User: The target is a Rieske 2Fe-2S domain-containing protein from a Chloroflexota bacterium.

Target sequence: MEVTNVSARVGGSNDVKEGHMRVFDVAGTNVNVANANGHLYGFDDTCTHMGCSLANGRLTGTVVTCACHGSQFDVTSGAVLRGPAERPVRSRTVQVKGDDLFIDA

Starting minibinder sequence: MMSIEELADFFIEKLLEADNPDELRRKMRSIEEDIEIAARDYSPEEIEWLREEIRKAYRAYLEELQ

The two are predicted to dock like this:
């Protein structure tokens, strides 16, 4: 089944500093963009355990640790690395075009 | 499971990453939402301590940024 993806400009290309995360609203969904080792990765910001914001957690390399219960996710793929979360977060394509940051909806 | 002190450290670290007052205010609201979720896992006394610690850090840093 073919799905039409819409890419939305959400901010400036330098809005997310290395080692940091920032949340953008993309079509009503909070999307986290993490700058891990100079690379930007997008994923749904809602921890799949109890719904805490992953952007309030800690980013270490490519691993985000949720502040509420310590679930860990791989920001490059959305995969769960450590519970109590059992389901991945959805990955989102992030693109830099000139000075602008785009995220697929 | 993190201790309440460790949780405070996590949230305060995130507050201090804000670059301007508007970003700090948005982060504070997000953290308050997380506290509501986390509250079920801690005593009321622990949550009240957490809220006060985070509010103190927020007020001090907001003043510094302005």
């Amino acid at each position: 089944m073919e799905v039409t993806n819409v890419s939305a400009r959400v901010g400036g290309s330098n809005d997310v500093k290395e080692g940091h995360m920032r949340v953008f609203d993309v079509a009503g969904t909070n999307v986290n963009v993490a700058n891990a080792n100079g690379h930007l990765y997008g994923f749904d910001d809602t921890c799949t355990h109890m719904g805490c914001s992953l952007a309030n957690g800690r980013l270490t390399g490519t691993v985000v640790t949720c502040a509420c219960h310590g679930s860990q996710f791989d920001v490059t793929s959305g995969a769960v690395l450590r519970g109590p979360a059992e389901r991945p977060v959805r990955s989102r394509t992030v693109q830099v075009k000139g000075d602008d940051l785009f995220i697929d909806a | 499971m993190m201790s309440i002190e460790e949780l405070a450290d996590f949230f305060i670290e995130k507050l201090l990453e804000a670059d301007n007052p508007d970003e700090l205010r948005r982060k504070m609201r997000s953290i308050e939402e997380d506290i509501e979720i986390a509250a079920r896992d801690y005593s009321p006394e622990e949550i009240e301590w957490l809220r006060e610690e985070i509010r103190k850090a927020y007020r001090a840093y907001l003043e510094e940024l302005q």

Advisor: The structures and binding effects discussed here are computed, and only experiments could confirm them.

User: What does the binder substitution pair F11H/E13Y do?

Advisor: In the binder's first helix, F11 rests against target N56 and A67, while E13 forms a salt bridge with target R58. Predicted affinity falls sharply, and the candidate cannot be placed reliably on the target. Losing a hydrophobic contact, a charge pair or both could be responsible. The starting design remains the template, the best design so far, on which each candidate is built.

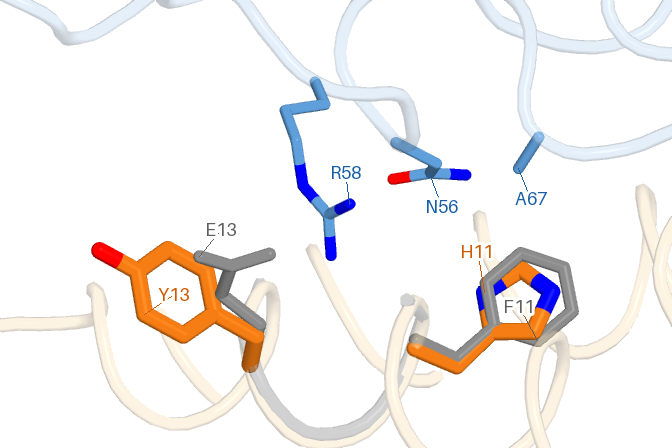
F11H/E13Y is laid onto the earlier design's pose, with old side chains gray, new ones orange, and target N56, R58 and A67 blue. Only one of the repeated predictions is pictured each time, with dashes for its possible hydrogen bonds; the text goes by what most predictions agree on, which may be fewer bonds.

User: What about F11Y alone, at that contact with target N56 and A67?

Advisor: Predicted affinity falls. Y11 still lies against target A67 but leaves N56. Tyrosine adds only a hydroxyl, so the site may lack room or a suitable partner for that polar tip.

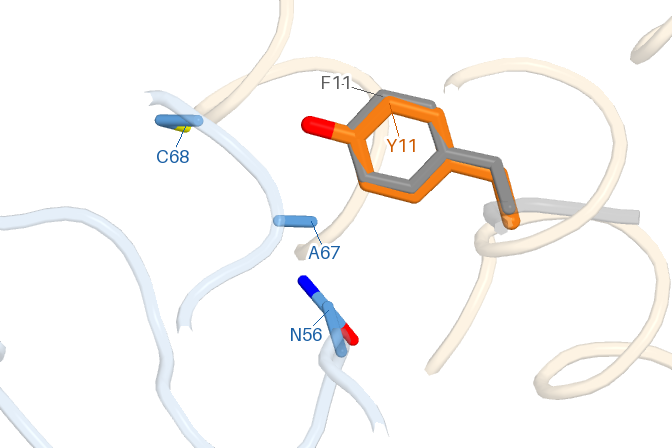
F11Y is shown with target N56, A67 and C68.

User: How does K14D fare?

Advisor: K14, also in the first helix, lies along target N56 and G57 and hydrogen bonds to the G57 backbone. There is a large fall in predicted affinity. D14 keeps only the N56 contact, probably because aspartate is short and cannot donate a hydrogen bond. Binder I31 gains contact with target N56, but binder K27 loses its bond to that residue, and binder R26 comes near the similarly charged target R22.

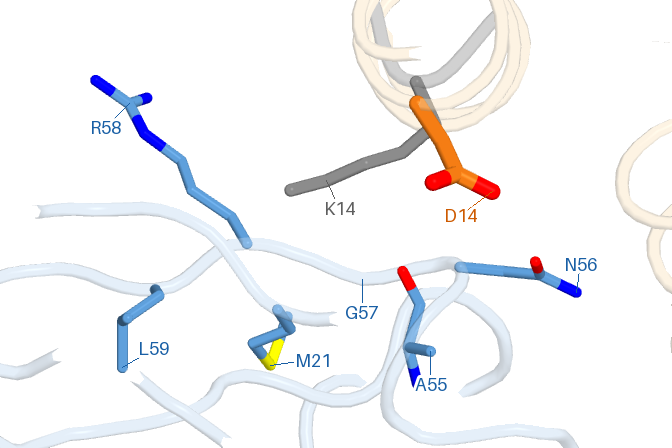
K14D appears with target M21 and A55 through L59.

User: And D34L, in the second helix?

Advisor: D34 touches target C52 and C68 and hydrogen bonds to N56 and the S53 backbone. With leucine, predicted affinity falls steeply, and no dependable binding arrangement emerges. Leucine's side chain cannot make hydrogen bonds, which suggests that these polar links help anchor the helix.

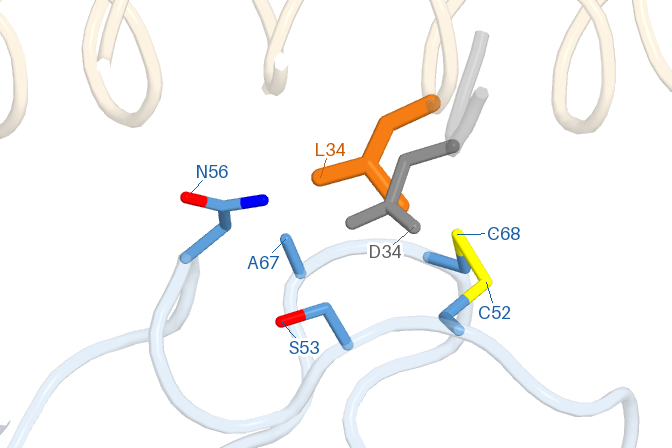
D34L is shown among target C52, S53, N56, A67 and C68.

User: K14 contacts target N56 and bonds to the G57 backbone. What happens with K14I?

Advisor: Predicted affinity falls a long way. I14 touches target N56, but the G57 bond disappears, as does the bond from binder K27 to N56. Hydrocarbon alone apparently cannot stand in for lysine's polar end.

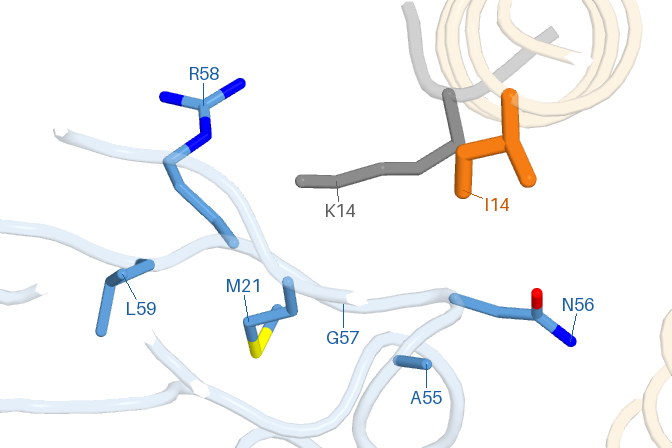
K14I is drawn beside target M21 and A55 through L59.

User: What does S30Q do?

Advisor: Binder S30, in the second helix, hydrogen bonds to target N56. The substitution brings a sharp fall in predicted affinity and leaves the binder's placement uncertain. Glutamine can also hydrogen bond, so the likelier problem is its size at a spot where serine fits closely.

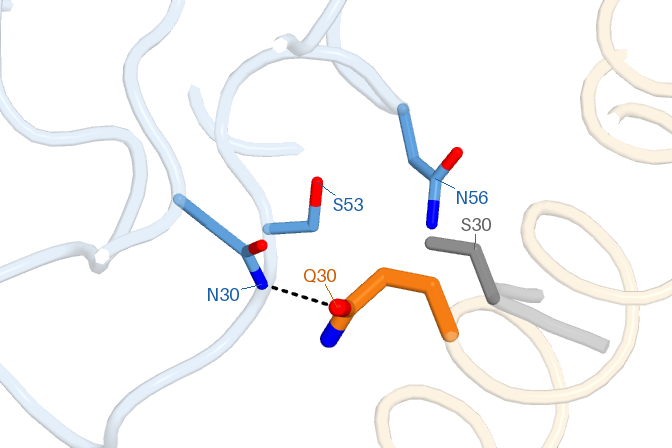
Binder S30Q appears with target N30, S53 and N56.

User: How about F11L, replacing the ring that meets target N56 and A67?

Advisor: Predicted affinity falls. L11 only grazes target N56 and no longer reaches A67. Being hydrophobic seems insufficient here, perhaps because the shorter, branched side chain cannot cover the same surface.

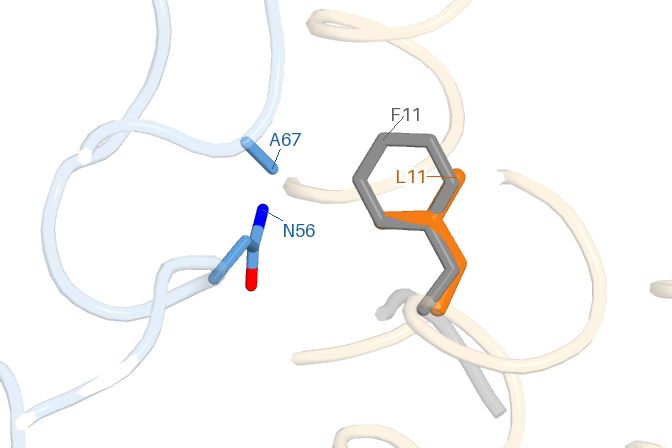
F11L is shown next to target N56 and A67.

User: What about its neighbor, with F10M?

Advisor: F10 sits against target G57, R58 and A67. Predicted affinity rises, and this candidate becomes the template. M10 touches the same residues, so the contacts alone do not explain the gain. Flexible methionine may simply follow this surface better than a rigid ring.

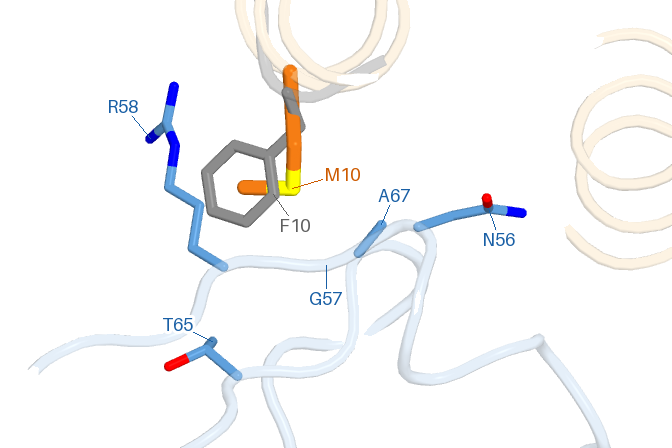
F10M is drawn with target N56, G57, R58, T65 and A67.

User: What does L7F/F11M do on that template?

Advisor: L7, in the first helix, touches target A67, and F11 touches both N56 and A67. Predicted affinity is essentially unchanged, so neither substitution is kept. F7 now meets target A67 and M11 meets N56. The new ring may make up for the one removed, though neither change is seen alone.

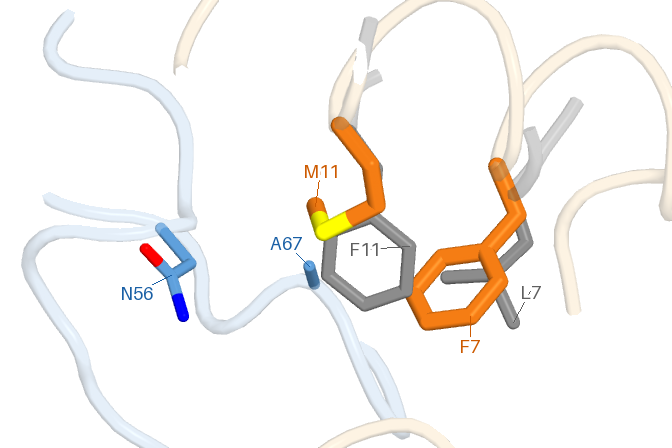
L7F/F11M appears beside target N56 and A67.

User: And E13D/K14Y?

Advisor: In the template, E13 pairs with target R58, while K14 touches target N56 and bonds to the G57 backbone. Predicted affinity falls heavily, with no trustworthy model of the complex. Aspartate may be too short for the salt bridge, or tyrosine too bulky for the backbone bond, but their effects cannot be separated.

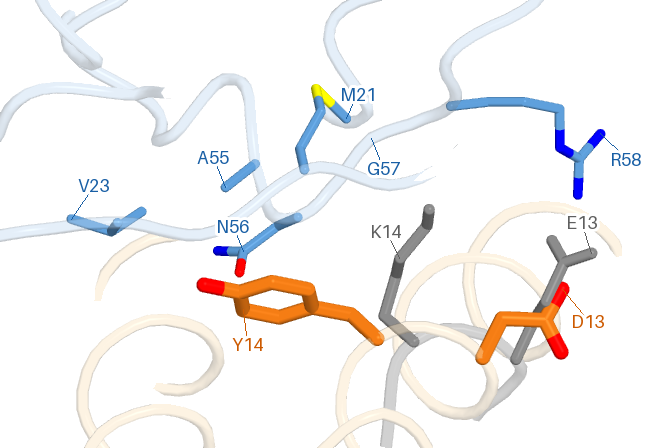
E13D/K14Y is shown with target M21, V23 and A55 through R58.

User: L7 touches target A67, and E13 pairs with target R58. How does L7Q/E13L fare?

Advisor: This candidate's predicted affinity falls. Q7 hydrogen bonds to the backbone of target A67 and C68, but L13 has no lasting target contact. At target N56, binder S30 gains a backbone hydrogen bond while binder K27 loses its bond. The new bonds may not repay these losses, particularly as glutamine must shed water to form its own.

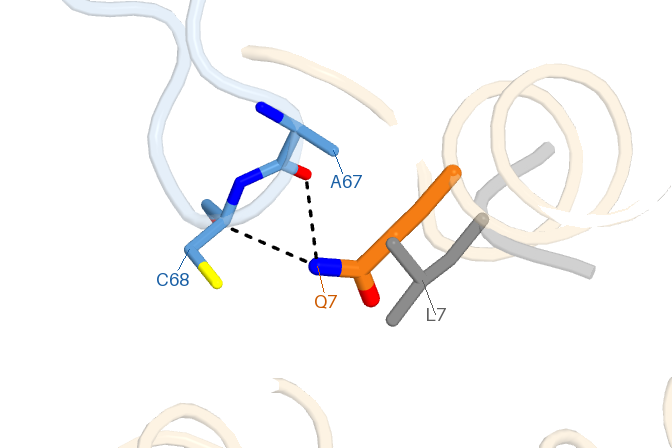
L7Q is drawn near target A67 and C68.

User: What about S30N/I37Y, both in the second helix?

Advisor: S30 bonds to target N56, and I37 covers target M50, G51 and C52. Predicted affinity falls sharply, and the binder has no reliable position on the target. Both side chains grow, so crowding at either site is plausible.

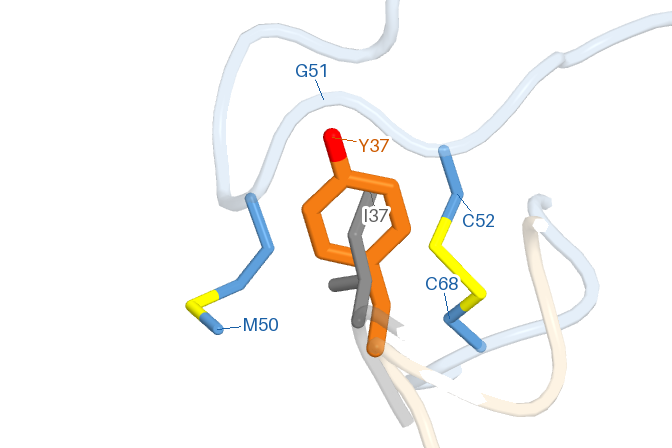
I37Y appears with target M50, G51, C52 and C68.

User: What if F11R replaces the ring lying on target N56 and A67?

Advisor: The fall in predicted affinity is large. R11 touches target A67 and bonds to its backbone, but leaves N56. Binder L7 loses target A67, and binder K27 loses its bond to N56, although binder M2 gains target H69 and G70 and binder M10 gains T65. Partly burying a charge in the ring's place probably costs more than those contacts return.

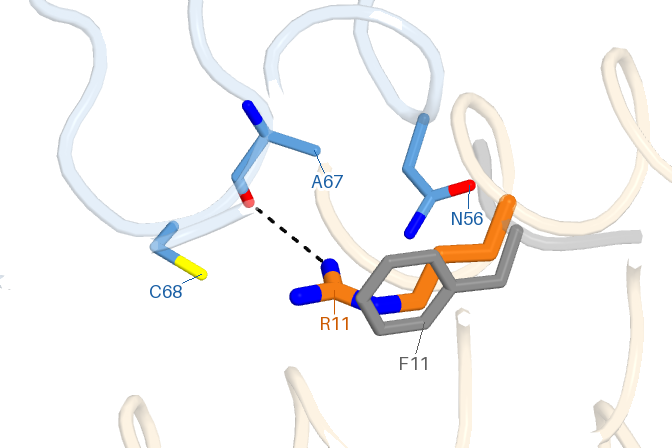
F11R is shown beside target N56, A67 and C68.

User: And K14Q, where lysine touches target N56 and bonds to the G57 backbone?

Advisor: Predicted affinity holds about level, and the template keeps K14. Q14 preserves both interactions, while binder E17 gains a hydrogen bond to target H20 and binder I31 meets target N56. Set beside aspartate and isoleucine, this suggests that reach and a hydrogen bond donor matter more here than positive charge.

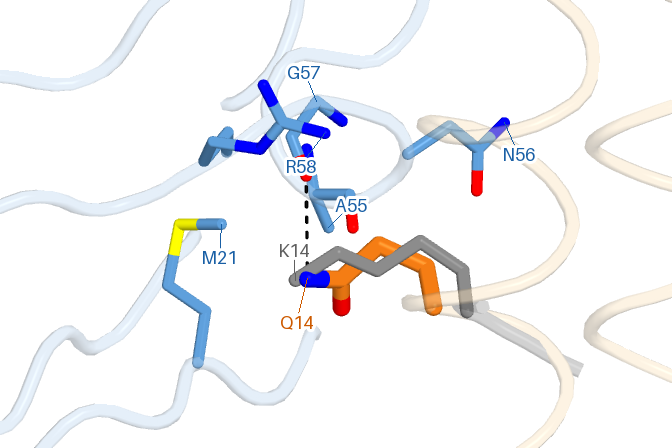
K14Q is drawn with target M21 and A55 through R58.

User: What does M2V/S30H do?

Advisor: M2, in the binder's opening loop, touches target A67, and S30 bonds to target N56. Predicted affinity falls steeply. V2 just brushes target A67 and G70, H30 hardly meets N56, and binder K27 loses its N56 bond. This fits the idea that position 30 has little spare room, though M2V may contribute.

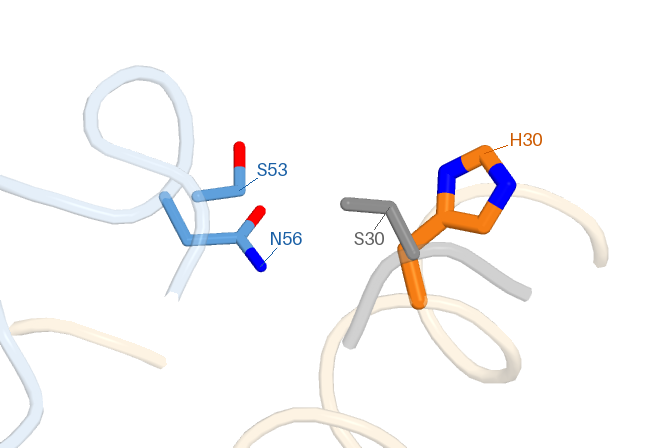
S30H appears next to target S53 and N56.

User: How about D19N?

Advisor: D19, in the loop between the first two helices, forms a salt bridge with target K17. There is no appreciable change in predicted affinity, and D19 stays. N19 gives up the bridge and makes only faint contact with target R22. That charge pair seems to add little, as is common when water can compete for the charges.

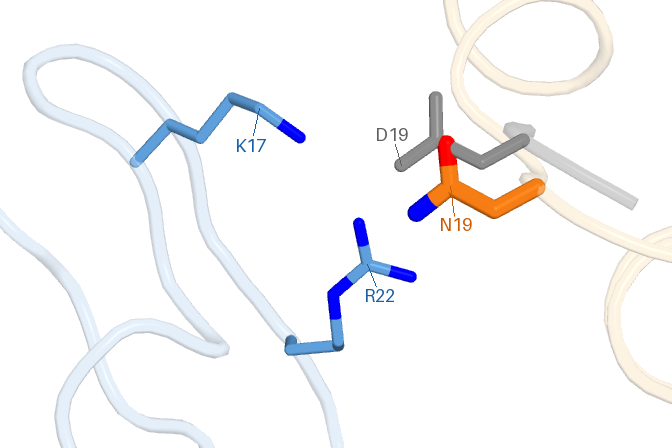
D19N is shown with target K17 and R22.

User: D34 sits against target C52 and C68 and bonds to S53 and N56. What happens with D34K?

Advisor: Predicted affinity falls sharply, and no credible bound position is found. Lysine is longer, reverses the charge and cannot accept hydrogen bonds. Together with the leucine result, this points to a site suited to a short acceptor.

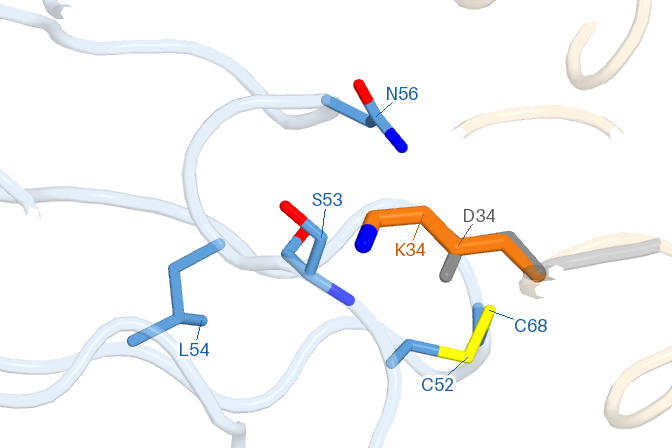
D34K is laid onto the earlier design's pose beside target C52, S53, L54, N56 and C68.

User: What about L7V/D9E?

Advisor: L7 touches target A67, while D9, also in the first helix, has no stable target contact. Predicted affinity rises, and both substitutions join F10M in the template. E9 forms a salt bridge with target R58, and V7 only skims A67 and C68. Binder M2 also gains target H69 and G70, and binder M10 gains T65. Glutamate's extra reach is a plausible cause, but the smaller valine could also let the helix settle differently, so the credit belongs to the pair.

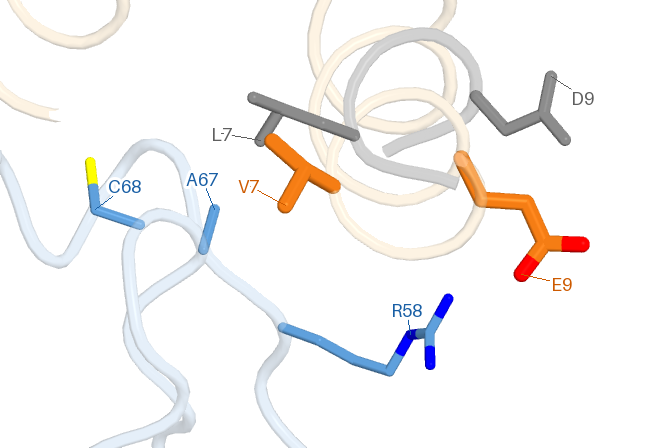
L7V/D9E is drawn with target R58, A67 and C68.

User: And E17N?

Advisor: Binder E17, late in the first helix, rests against target H20. Predicted affinity falls, so E17 stays. N17 still touches H20, and binder K14 gains contact with target A55, but K14 loses its bond to target G57 and binder K27 its bond to target N56. The cost may therefore come indirectly, through those hydrogen bonds.

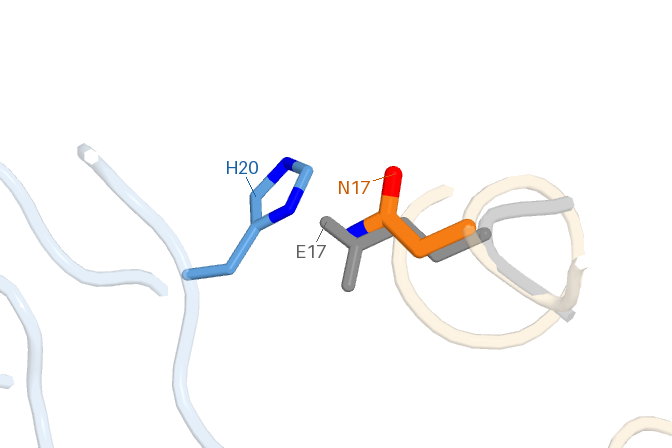
E17N appears beside target H20.

User: Which design comes out best overall?

Advisor: It is the one carrying L7V/D9E/F10M. Its predicted affinity is far above that of the starting design, and its interface is modelled with confidence.

Final sequence: MMSIEEVAEMFIEKLLEADNPDELRRKMRSIEEDIEIAARDYSPEEIEWLREEIRKAYRAYLEELQ

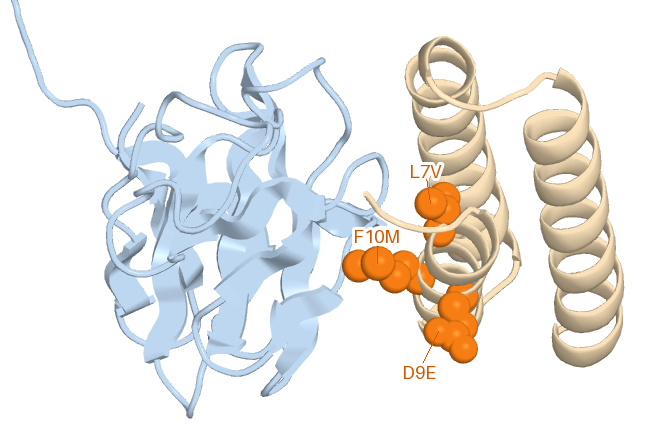
The whole final complex shows the target in pale blue, the binder in pale orange, and the side chains changed by L7V/D9E/F10M as orange spheres.

User: What does this target want from a binder?

Advisor: The predictions favor a close network of hydrogen bonds around target N56 and the nearby backbone. On the binder, that means a short acceptor at D34, a small polar side chain at S30, and a long, slender donor at position 14, either lysine or glutamine. Binder K27 also bonds to N56, and several candidates with lower predicted affinity lose that bond, although K27 itself is never varied.

Around this network, the predictions favor well-fitted hydrophobic side chains near target A67, with methionine at binder position 10 and phenylalanine at 11, though L7F/F11M is tolerated. Glutamates at 9 and 13 pair with target R58, with the benefit of E9 seen only alongside V7. Binder I37, R40 and D41 extend the modelled interface over target M50 through C52 and H69, but their individual importance is untested. The charge on binder D19 appears dispensable.

The predictions argue against enlarging position 30, putting a hydrophobic or positive residue at 34, removing the donor at 14, or shortening E17 to asparagine. They also disfavor exchanging F11 for leucine or for a more polar or charged side chain, even one that makes a new hydrogen bond.